The starting design is a 124-residue nanobody (VHH) that sets its three CDR loops against a site, made mostly of strands, on a glycan binding protein Y3-like domain-containing protein from Pleosporineae. Every structure and binding outcome described here is computed, not measured.

Target sequence: MRVYSLISIAHAVSMVQAGCYVASTGLYGQSMKGADAAADDFCDDGLAGYFTEGQTKYRCFQLPNNKVEFWVGWTGSGGLSLKIDDCKKRLKDEINECSFGGESAVADWYFRVDPNWGEC

Starting design: QVQLVESGGGLVQAGGSLRLSCAASGRITIIFAMGWFRQAPGKEREFVAAIRRFGGETYYADSVKGRFTISRDNAKNTVYLQMNSLKPEDTAVYYCAARGTSSKEVSASEFDYWGQGTQVTVSS

Backbone model:
């Protein structure tokens, strides 16, 4: 199913796949603002930028009792660079739209942000 | 639309090994995970193993942990199931499956695309 529990995405791009996790103990809660700021820091520090074909980059933001994990992947042909502002926008969209975390694919780019209990 | 093609099934003696392959084609950019299910005659289809396309997380049914290994070759869009220490109870049709929706679940209902299946027979 292309839309997660909410079908109201009025103008979903035909190539966009997005979805929120619904059965998780990894709720952002009060960590959402920290996760949002971590997306900025990570995208400024190499989570964006150049990707080889099929490369996935990973970052983990440590909180006192939980963590927020970030993935960015390039699924298209050859190498390509992800602009810092696009990195920030897409990861923040995952954070702000999906309280339990989520993952999406946009124009051959993969984005995942996932809050969970435990340590990095 | 995604197409999945399995290969590598066959007849093997108990204790032996087989390696299954599943090649994906079509709109593979929408695939978040791929995996294997199996169905023995008279039984319900059961989960065997799965691997996330990105990040490489793997999941195994308890009955196969330590004996089976799932892996992915991103360049070939192919998932492999290395089956070692095979037992007669591993005899089944093995199905490759792929999921295009976000989920942390591994039940068959979460998988959108299915291969035709490949027979694995383990003799005593």
């Amino acid at each position: 199913m292309r839309v997660y529990s909410l079908i109201s995405i009025a103008h979903a791009v035909s190539m966009v796949q997005a979805g929120c996790y619904v059965a998780s103990t990894g709720l952002y809660g009060q960590s959402m603002k920290g996760a949002d700021a971590a997306a900025d820091d990570f995208c400024d520090d190499g989570l964006a930028g150049y990707f080889t074909e099929g490369q996935t980059k990973y970052r983990c933001f440590q909180l006192p009792n939980n963590k927020v994990e970030f993935w960015v992947g390039w699924t298209g042909s050859g190498g390509l660079s992800l602009k810092i502002d696009d990195c920030k926008k897409r990861l923040k969209d995952e954070i702000n739209e999906c309280s339990f975390g989520g993952e999406s694919a946009v124009a051959d780019w993969y984005f995942r942000v996932d809050p969970n209990w435990g340590e990095c | 639309q995604v197409q999945l093609v399995e290969s590598g099934g066959g007849l093997v003696q108990a204790g032996g090994s087989l390696r299954l392959s599943c090649a994906a084609s079509g709109r593979i950019t929408i695939i978040f995970a791929m995996g294997w299910f199996r169905q023995a005659p008279g039984k319900e289809r059961e989960f065997v193993a799965a691997i996330r396309r990105f990040g490489g997380e793997t999941y195994y049914a308890d009955s196969v942990k330590g004996r089976f290994t799932i892996s992915r070759d991103n360049a070939k869009n192919t998932v492999y199931l290395q089956m070692n220490s095979l037992k007669p109870e591993d005899t089944a049709v093995y199905y490759c499956a792929a999921r295009g929706t976000s989920s942390k679940e591994v039940s068959a209902s979460e998988f959108d695309y299915w291969g035709q299946g490949t027979q694995v027979t383990v003799s005593s």

Residues are numbered sequentially along each chain, not by an antibody scheme. In the binder's CDR1, Ile30 rests on target Gln17, while Phe32 lies across the target's Gln17, Glu103, Ser104 and Tyr110. In CDR2, Arg52 forms a salt bridge with target Glu103 and sits against the like-charged target Arg112, which pairs with binder Glu57. Binder Phe54 leans on target Thr75 and Tyr110.

In CDR3, Ser102 touches target Gly19 and Tyr21 and hydrogen-bonds to that glycine's backbone. Binder Lys104 lies against the same tyrosine and forms a salt bridge with target Asp114. Each round makes one substitution in the template, meaning the best design so far, and is judged against it.

## Round 1: K104T

Is predicted binding better after K104T, or not?

Result: Not. It's far worse, and the template stays. In CDR3, Lys104 lies along target Tyr21 and pairs with target Asp114, whereas the threonine variant cannot be placed reliably on the target. Threonine is short and uncharged, so the loss of reach and of the salt bridge is the likely cause.

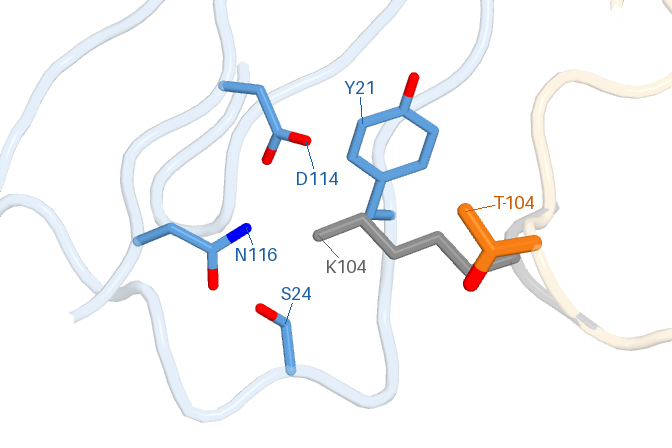
K104T overlaid on the template's pose, with the old side chain gray, the new one orange, and target Tyr21, Ser24, Asp114 and Asn116 blue. These views use one predicted model apiece and draw its polar contacts as dashes; the discussion ignores those that don't recur across predictions.

## Round 2: F54I

With F54I, is the binder predicted to become less sticky toward the target?

Result: No, it is predicted to be stickier, and F54I joins the template. At this CDR2 position, isoleucine keeps phenylalanine's contacts with target Thr75 and Tyr110 and adds target Thr56. Elsewhere, binder Arg99 gains a salt bridge with target Glu103, and binder Lys104 settles against target Asp114. A smaller side chain may let the loops seat more closely.

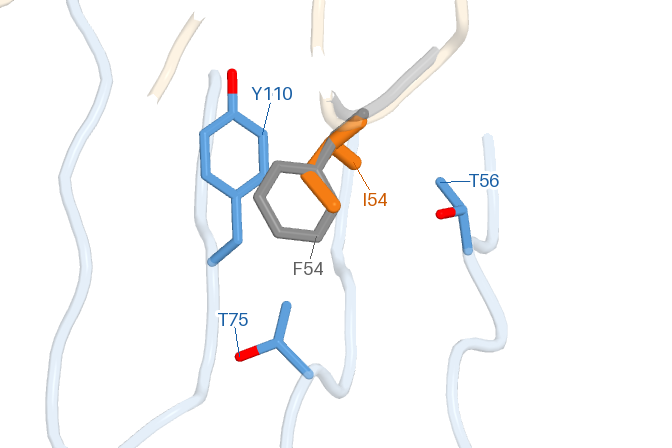
F54I beside target Thr56, Thr75 and Tyr110.

## Round 3: G55D

After G55D, how well is this binder expected to bind?

Result: Probably far less well than before, so glycine stays. Gly55 in CDR2 only grazes target Thr56 and Trp71, and with aspartate there is no dependable bound arrangement. Such light contacts explain little, but the loop may need glycine's backbone freedom or lack room for a charged side chain.

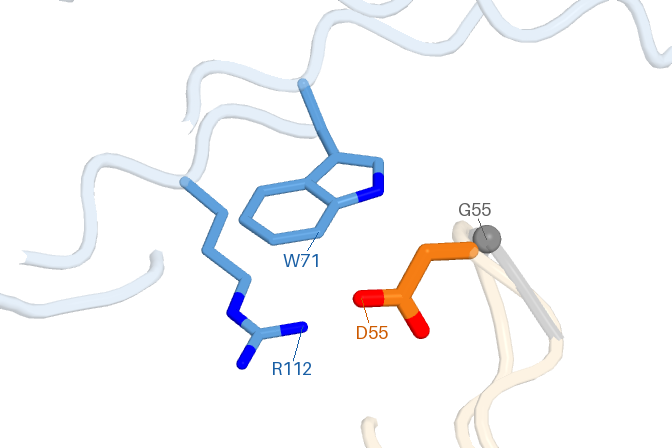
G55D overlaid on the template's pose, with target Trp71 and Arg112.

## Round 4: K104V

Before K104V goes on an order sheet, is it predicted to hurt binding?

Result: Yes, predicted binding suffers badly, and lysine is kept. In the current template, Lys104 touches the target's Tyr21, Thr25 and Asp114, hydrogen-bonds to its Thr25 and Asn116, and holds the Asp114 salt bridge despite the nearby positive charge of target Arg112. The valine variant finds no convincing position. Like threonine, valine probably lacks the length and charge this spot rewards.

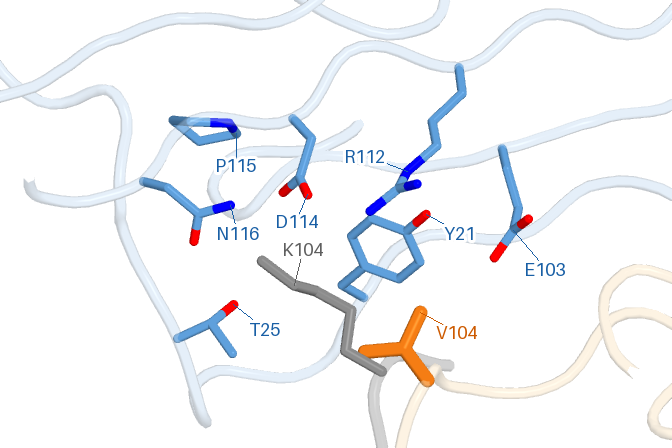
K104V overlaid on the template's pose, among target residues including Tyr21, Thr25, Asp114 and Asn116.

## Round 5: F32I

In summary, what is the computed consequence of F32I for binding?

Result: Greatly reduced binding in the model, so the template is unchanged. Phe32 in CDR1 spans target Gln17, Glu103, Ser104, Ala105 and Tyr110, and with isoleucine the binder's placement becomes uncertain. A branched hydrophobic side chain probably cannot cover these strands as a flat ring does.

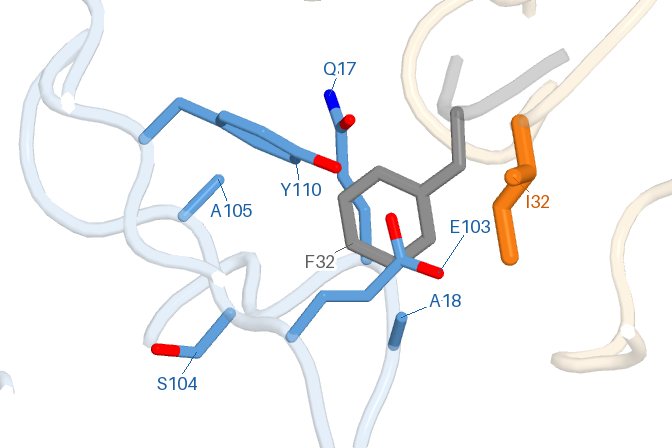
F32I with target Gln17, Glu103, Ser104, Ala105 and Tyr110.

## Round 6: F32L

Briefly, what is the expected effect of F32L on binding?

Result: It is expected to diminish binding sharply, and phenylalanine remains. The ring's broad contact with the target, including Gln17 and Tyr110, gives way to a complex that cannot be modelled with confidence. Leucine is also large and nonpolar, which suggests that hydrophobicity alone is not enough here.

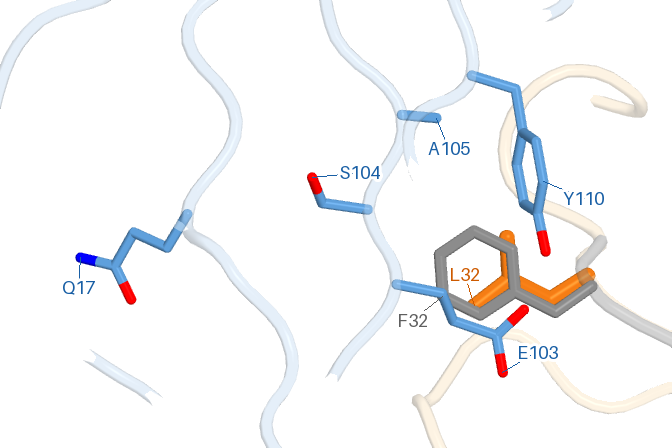
F32L near target Gln17, Glu103, Ser104, Ala105 and Tyr110.

## Round 7: S102L

Does S102L make modelled binding better, or not?

Result: Not. It's much worse, and the substitution is dropped. Ser102 in CDR3 sits against target Gly19 and Tyr21, hydrogen-bonding to the glycine's backbone. The leucine variant has no reliable fit, plausibly because a position so near the target's main chain leaves no space for its bulk.

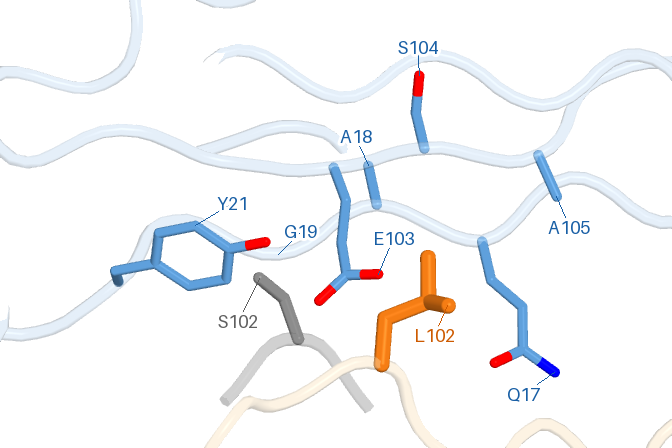
S102L among target residues including Gly19, Tyr21 and Glu103.

## Round 8: I30V

Does the I30V variant become less sticky toward the target in the prediction?

Result: No, it is predicted to be about equally sticky, and the template keeps isoleucine. Valine, one carbon shorter, loses this CDR1 position's contact with target Gln17, and binder Phe32 lets go of that residue too. Those contacts therefore seem to contribute little.

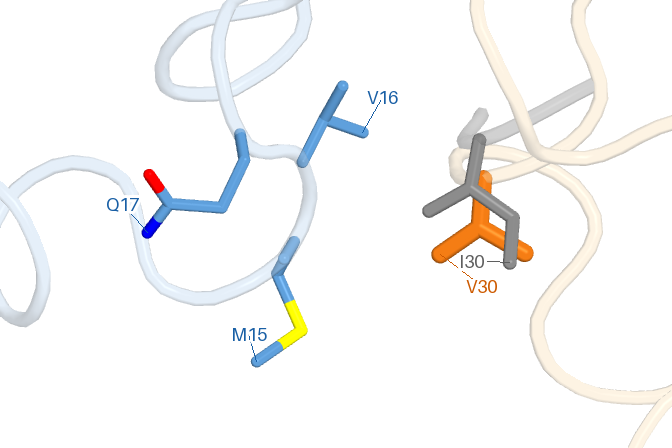
I30V beside target Met15, Val16 and Gln17.

## Round 9: S102T

How well is the binder predicted to bind after S102T?

Result: Probably much less well than before, so the template stands. Threonine retains a hydroxyl like the one Ser102 offers to target Gly19, yet the variant has no trustworthy placement. Taken with leucine, this suggests a space so tight that even an added methyl group is too much.

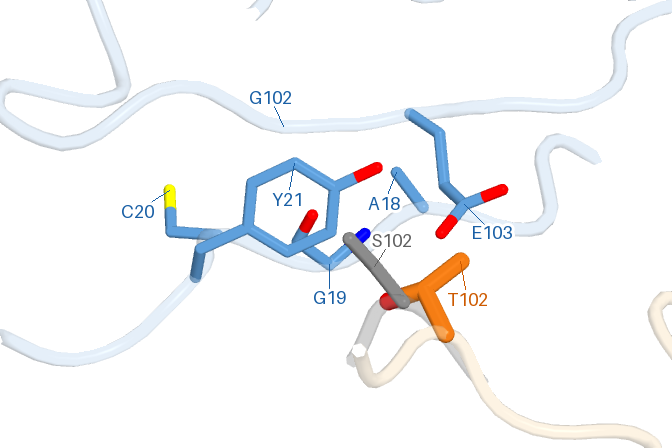
S102T among target residues including Gly19, Cys20, Tyr21 and Glu103.

## Round 10: F32T

If F32T were ordered, would it be expected to hurt binding?

Result: Yes, computed binding suffers severely, and it is not adopted. Phe32 covers the target's Glu103 to Ala105 stretch along with Gln17 and Tyr110, while the threonine variant yields no clear binding mode. A small polar side chain would probably leave much of that surface bare.

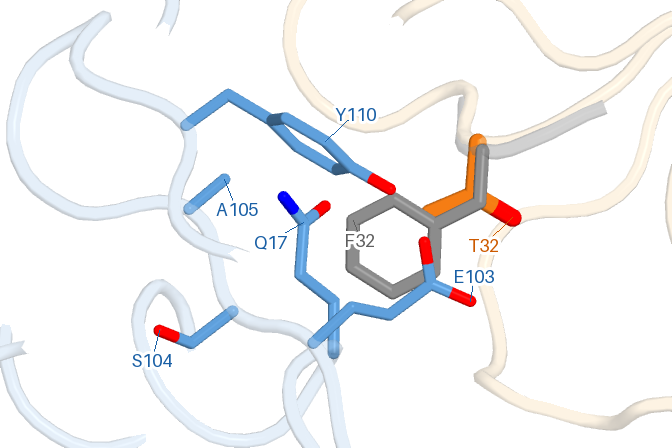
F32T with target Gln17, Glu103, Ser104, Ala105 and Tyr110.

## Round 11: F32P

How can the predicted binding of the F32P variant be summed up?

Result: Strongly reduced, so Phe32 is retained. With proline replacing the ring that lies over target Tyr110 and its neighbours, no credible complex emerges. Proline may distort CDR1, but the missing aromatic ring is the simpler explanation, since isoleucine, leucine and threonine fare similarly.

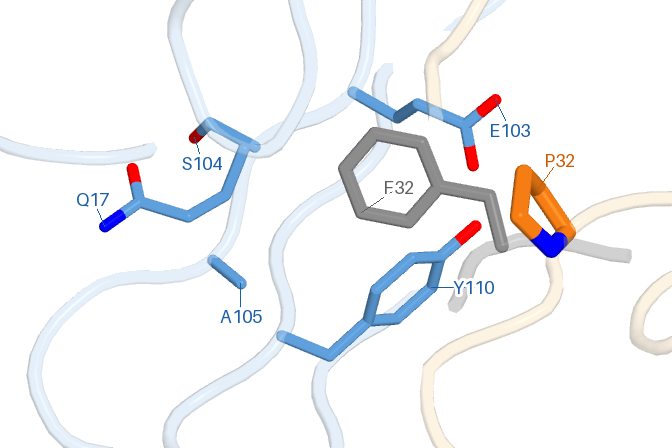
F32P near target Gln17, Glu103, Ser104, Ala105 and Tyr110.

## Round 12: R27N

What effect is R27N expected to have on binding?

Result: It is expected to diminish binding, and arginine stays. Neither arginine nor asparagine at this CDR1 position makes a lasting contact with the target, so the contacts do not explain the decline.

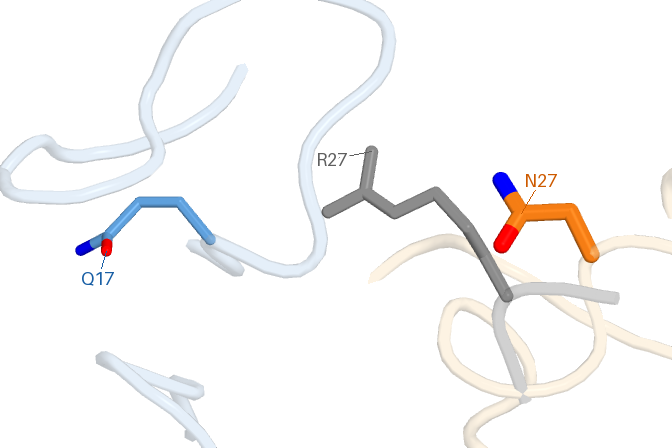
R27N shown with target Gln17.

## Round 13: R99F

Is computed binding better with R99F, or not?

Result: Not. It's far worse, and the template is kept. Arg99 in CDR3 forms a salt bridge with target Glu103, and the phenylalanine variant cannot be positioned with any certainty. A neutral ring cannot balance the glutamate's charge, which probably accounts for the loss.

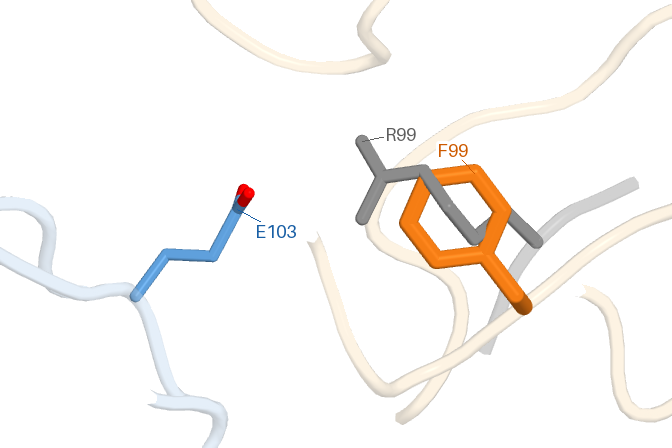
R99F shown with target Glu103.

## Round 14: E105Y

With E105Y, does the modelled binder become less sticky?

Result: Yes, it is predicted to be less sticky, so glutamate remains. Both side chains at this CDR3 position hydrogen-bond to target Ser24, and tyrosine also rests on target Thr25. The contacts do not account for the drop, and they show that touching more of the target need not improve a design.

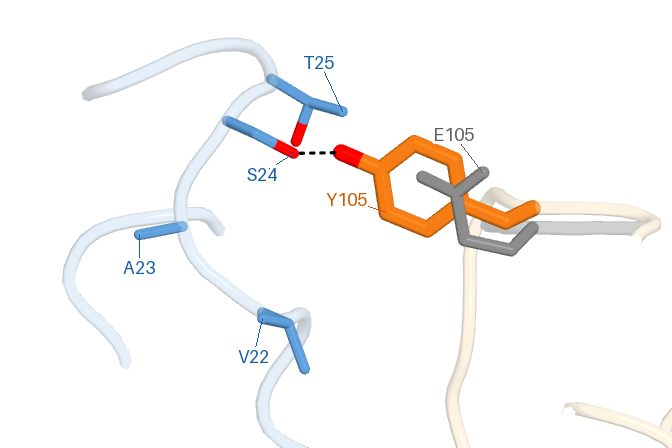
E105Y beside target Val22, Ala23, Ser24 and Thr25.

## Round 15: S102A

After S102A, how well is the binder expected to bind?

Result: Probably better than before, and S102A joins F54I in the template. Alanine gives up serine's hydrogen bond to target Gly19, but still touches target Gly19 and Tyr21 and now meets target Glu103. Together with the leucine and threonine results, this suggests that a compact fit matters more here than the hydroxyl.

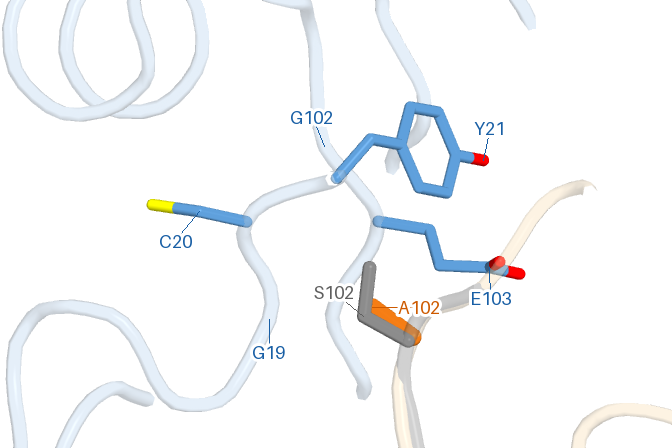
S102A among target residues including Gly19, Tyr21 and Glu103.

## Round 16: I54H

Before anyone orders I54H, is it predicted to hurt binding?

Result: No, it is predicted to help, and histidine replaces isoleucine in the template. Ile54 touches target Thr56, Thr75 and Tyr110. His54 trades target Thr75 for Gly73, keeps the others and adds a hydrogen bond to Thr56, while binder Thr29 comes to rest on target Asp108. From phenylalanine to isoleucine to histidine, each step engages target Thr56 more fully, which may explain the gains.

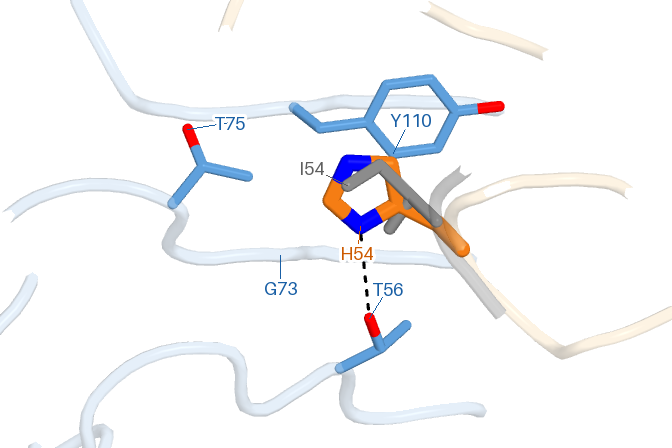
I54H with target Thr56, Gly73, Thr75 and Tyr110.

## Round 17: R53S

In summary, what does R53S do to predicted binding?

Result: It leaves it essentially unaltered, and the template keeps arginine. Arg53 in CDR2 leans on target Thr75, whereas serine has no consistent partner. Binder Phe32 meanwhile regains a contact with target Gln17 that the template has lost. Either the arginine contact matters little or the changes offset each other.

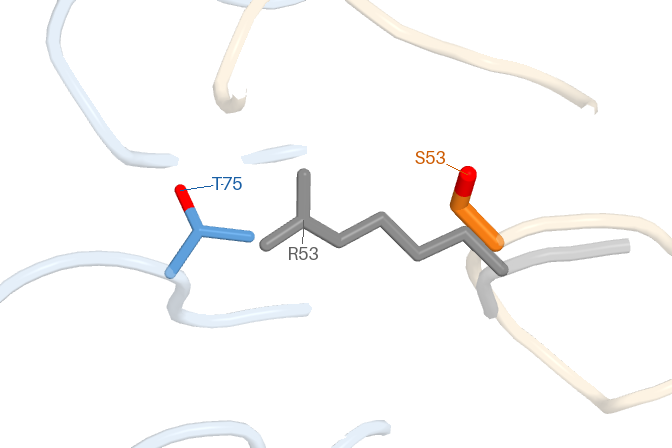
R53S shown with target Thr75.

## Round 18: T29E

For a short report, what is the expected effect of T29E on binding?

Result: It is expected to have little or no effect, so threonine stays. Thr29 in CDR1 touches target Asp108, and glutamate instead puts a like charge near it. Elsewhere, binder Phe32 picks up target Gln17 and binder Lys104 gains a hydrogen bond to target Thr25. These may compensate, or water may screen the repulsion.

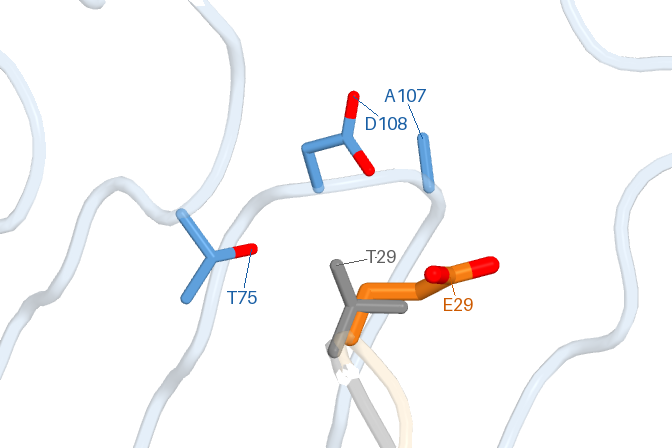
T29E near target Thr75, Ala107 and Asp108.

## The final design

The best design comes from round 16 and carries F54H and S102A relative to the start. Its predicted binding is far better than the starting design's, and its interface is modelled with confidence.

Final sequence: QVQLVESGGGLVQAGGSLRLSCAASGRITIIFAMGWFRQAPGKEREFVAAIRRHGGETYYADSVKGRFTISRDNAKNTVYLQMNSLKPEDTAVYYCAARGTASKEVSASEFDYWGQGTQVTVSS

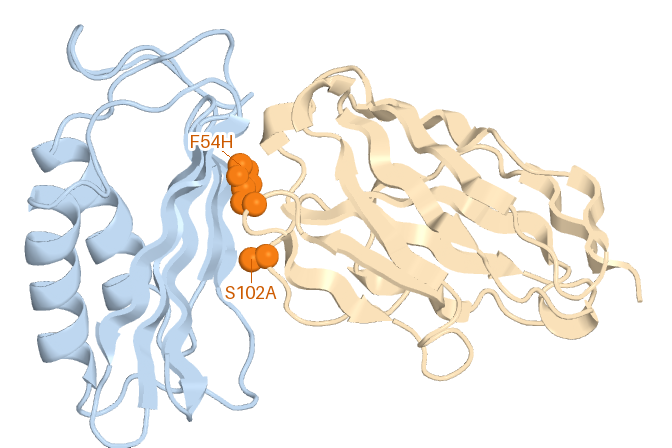
The whole final complex, with the target pale blue, the binder pale orange and the side chains changed by F54H and S102A as orange spheres.

## What does this target want from a binder?

The predictions favor an aromatic ring on the target's strands, supported by matched charges. Binder Phe32 supplies the ring, over target Glu103, Ser104, Ala105 and Tyr110. Long, positive side chains suit binder positions 99 and 104, where they pair with target Glu103 and Asp114 respectively. Binder Arg52 and Glu57 add salt bridges to target Glu103 and Arg112, though neither is tested by substitution.

They also favor a close fit. Alanine does best of the residues tried at binder position 102, where the neighbouring Gly100 and Ser103 make backbone hydrogen bonds to target Gln17 and Glu103. At binder position 54 the preference is for histidine, which both touches target Tyr110 and hydrogen-bonds to target Thr56. Binder positions 29, 30 and 53 each tolerate the one substitution tried.

In the binder, the predictions argue against non-aromatic residues at 32, removing the positive charge at 99 or 104, side chains larger than serine at 102, and aspartate in place of Gly55. They also disfavor R27N and E105Y, less severely and for reasons the contacts do not reveal.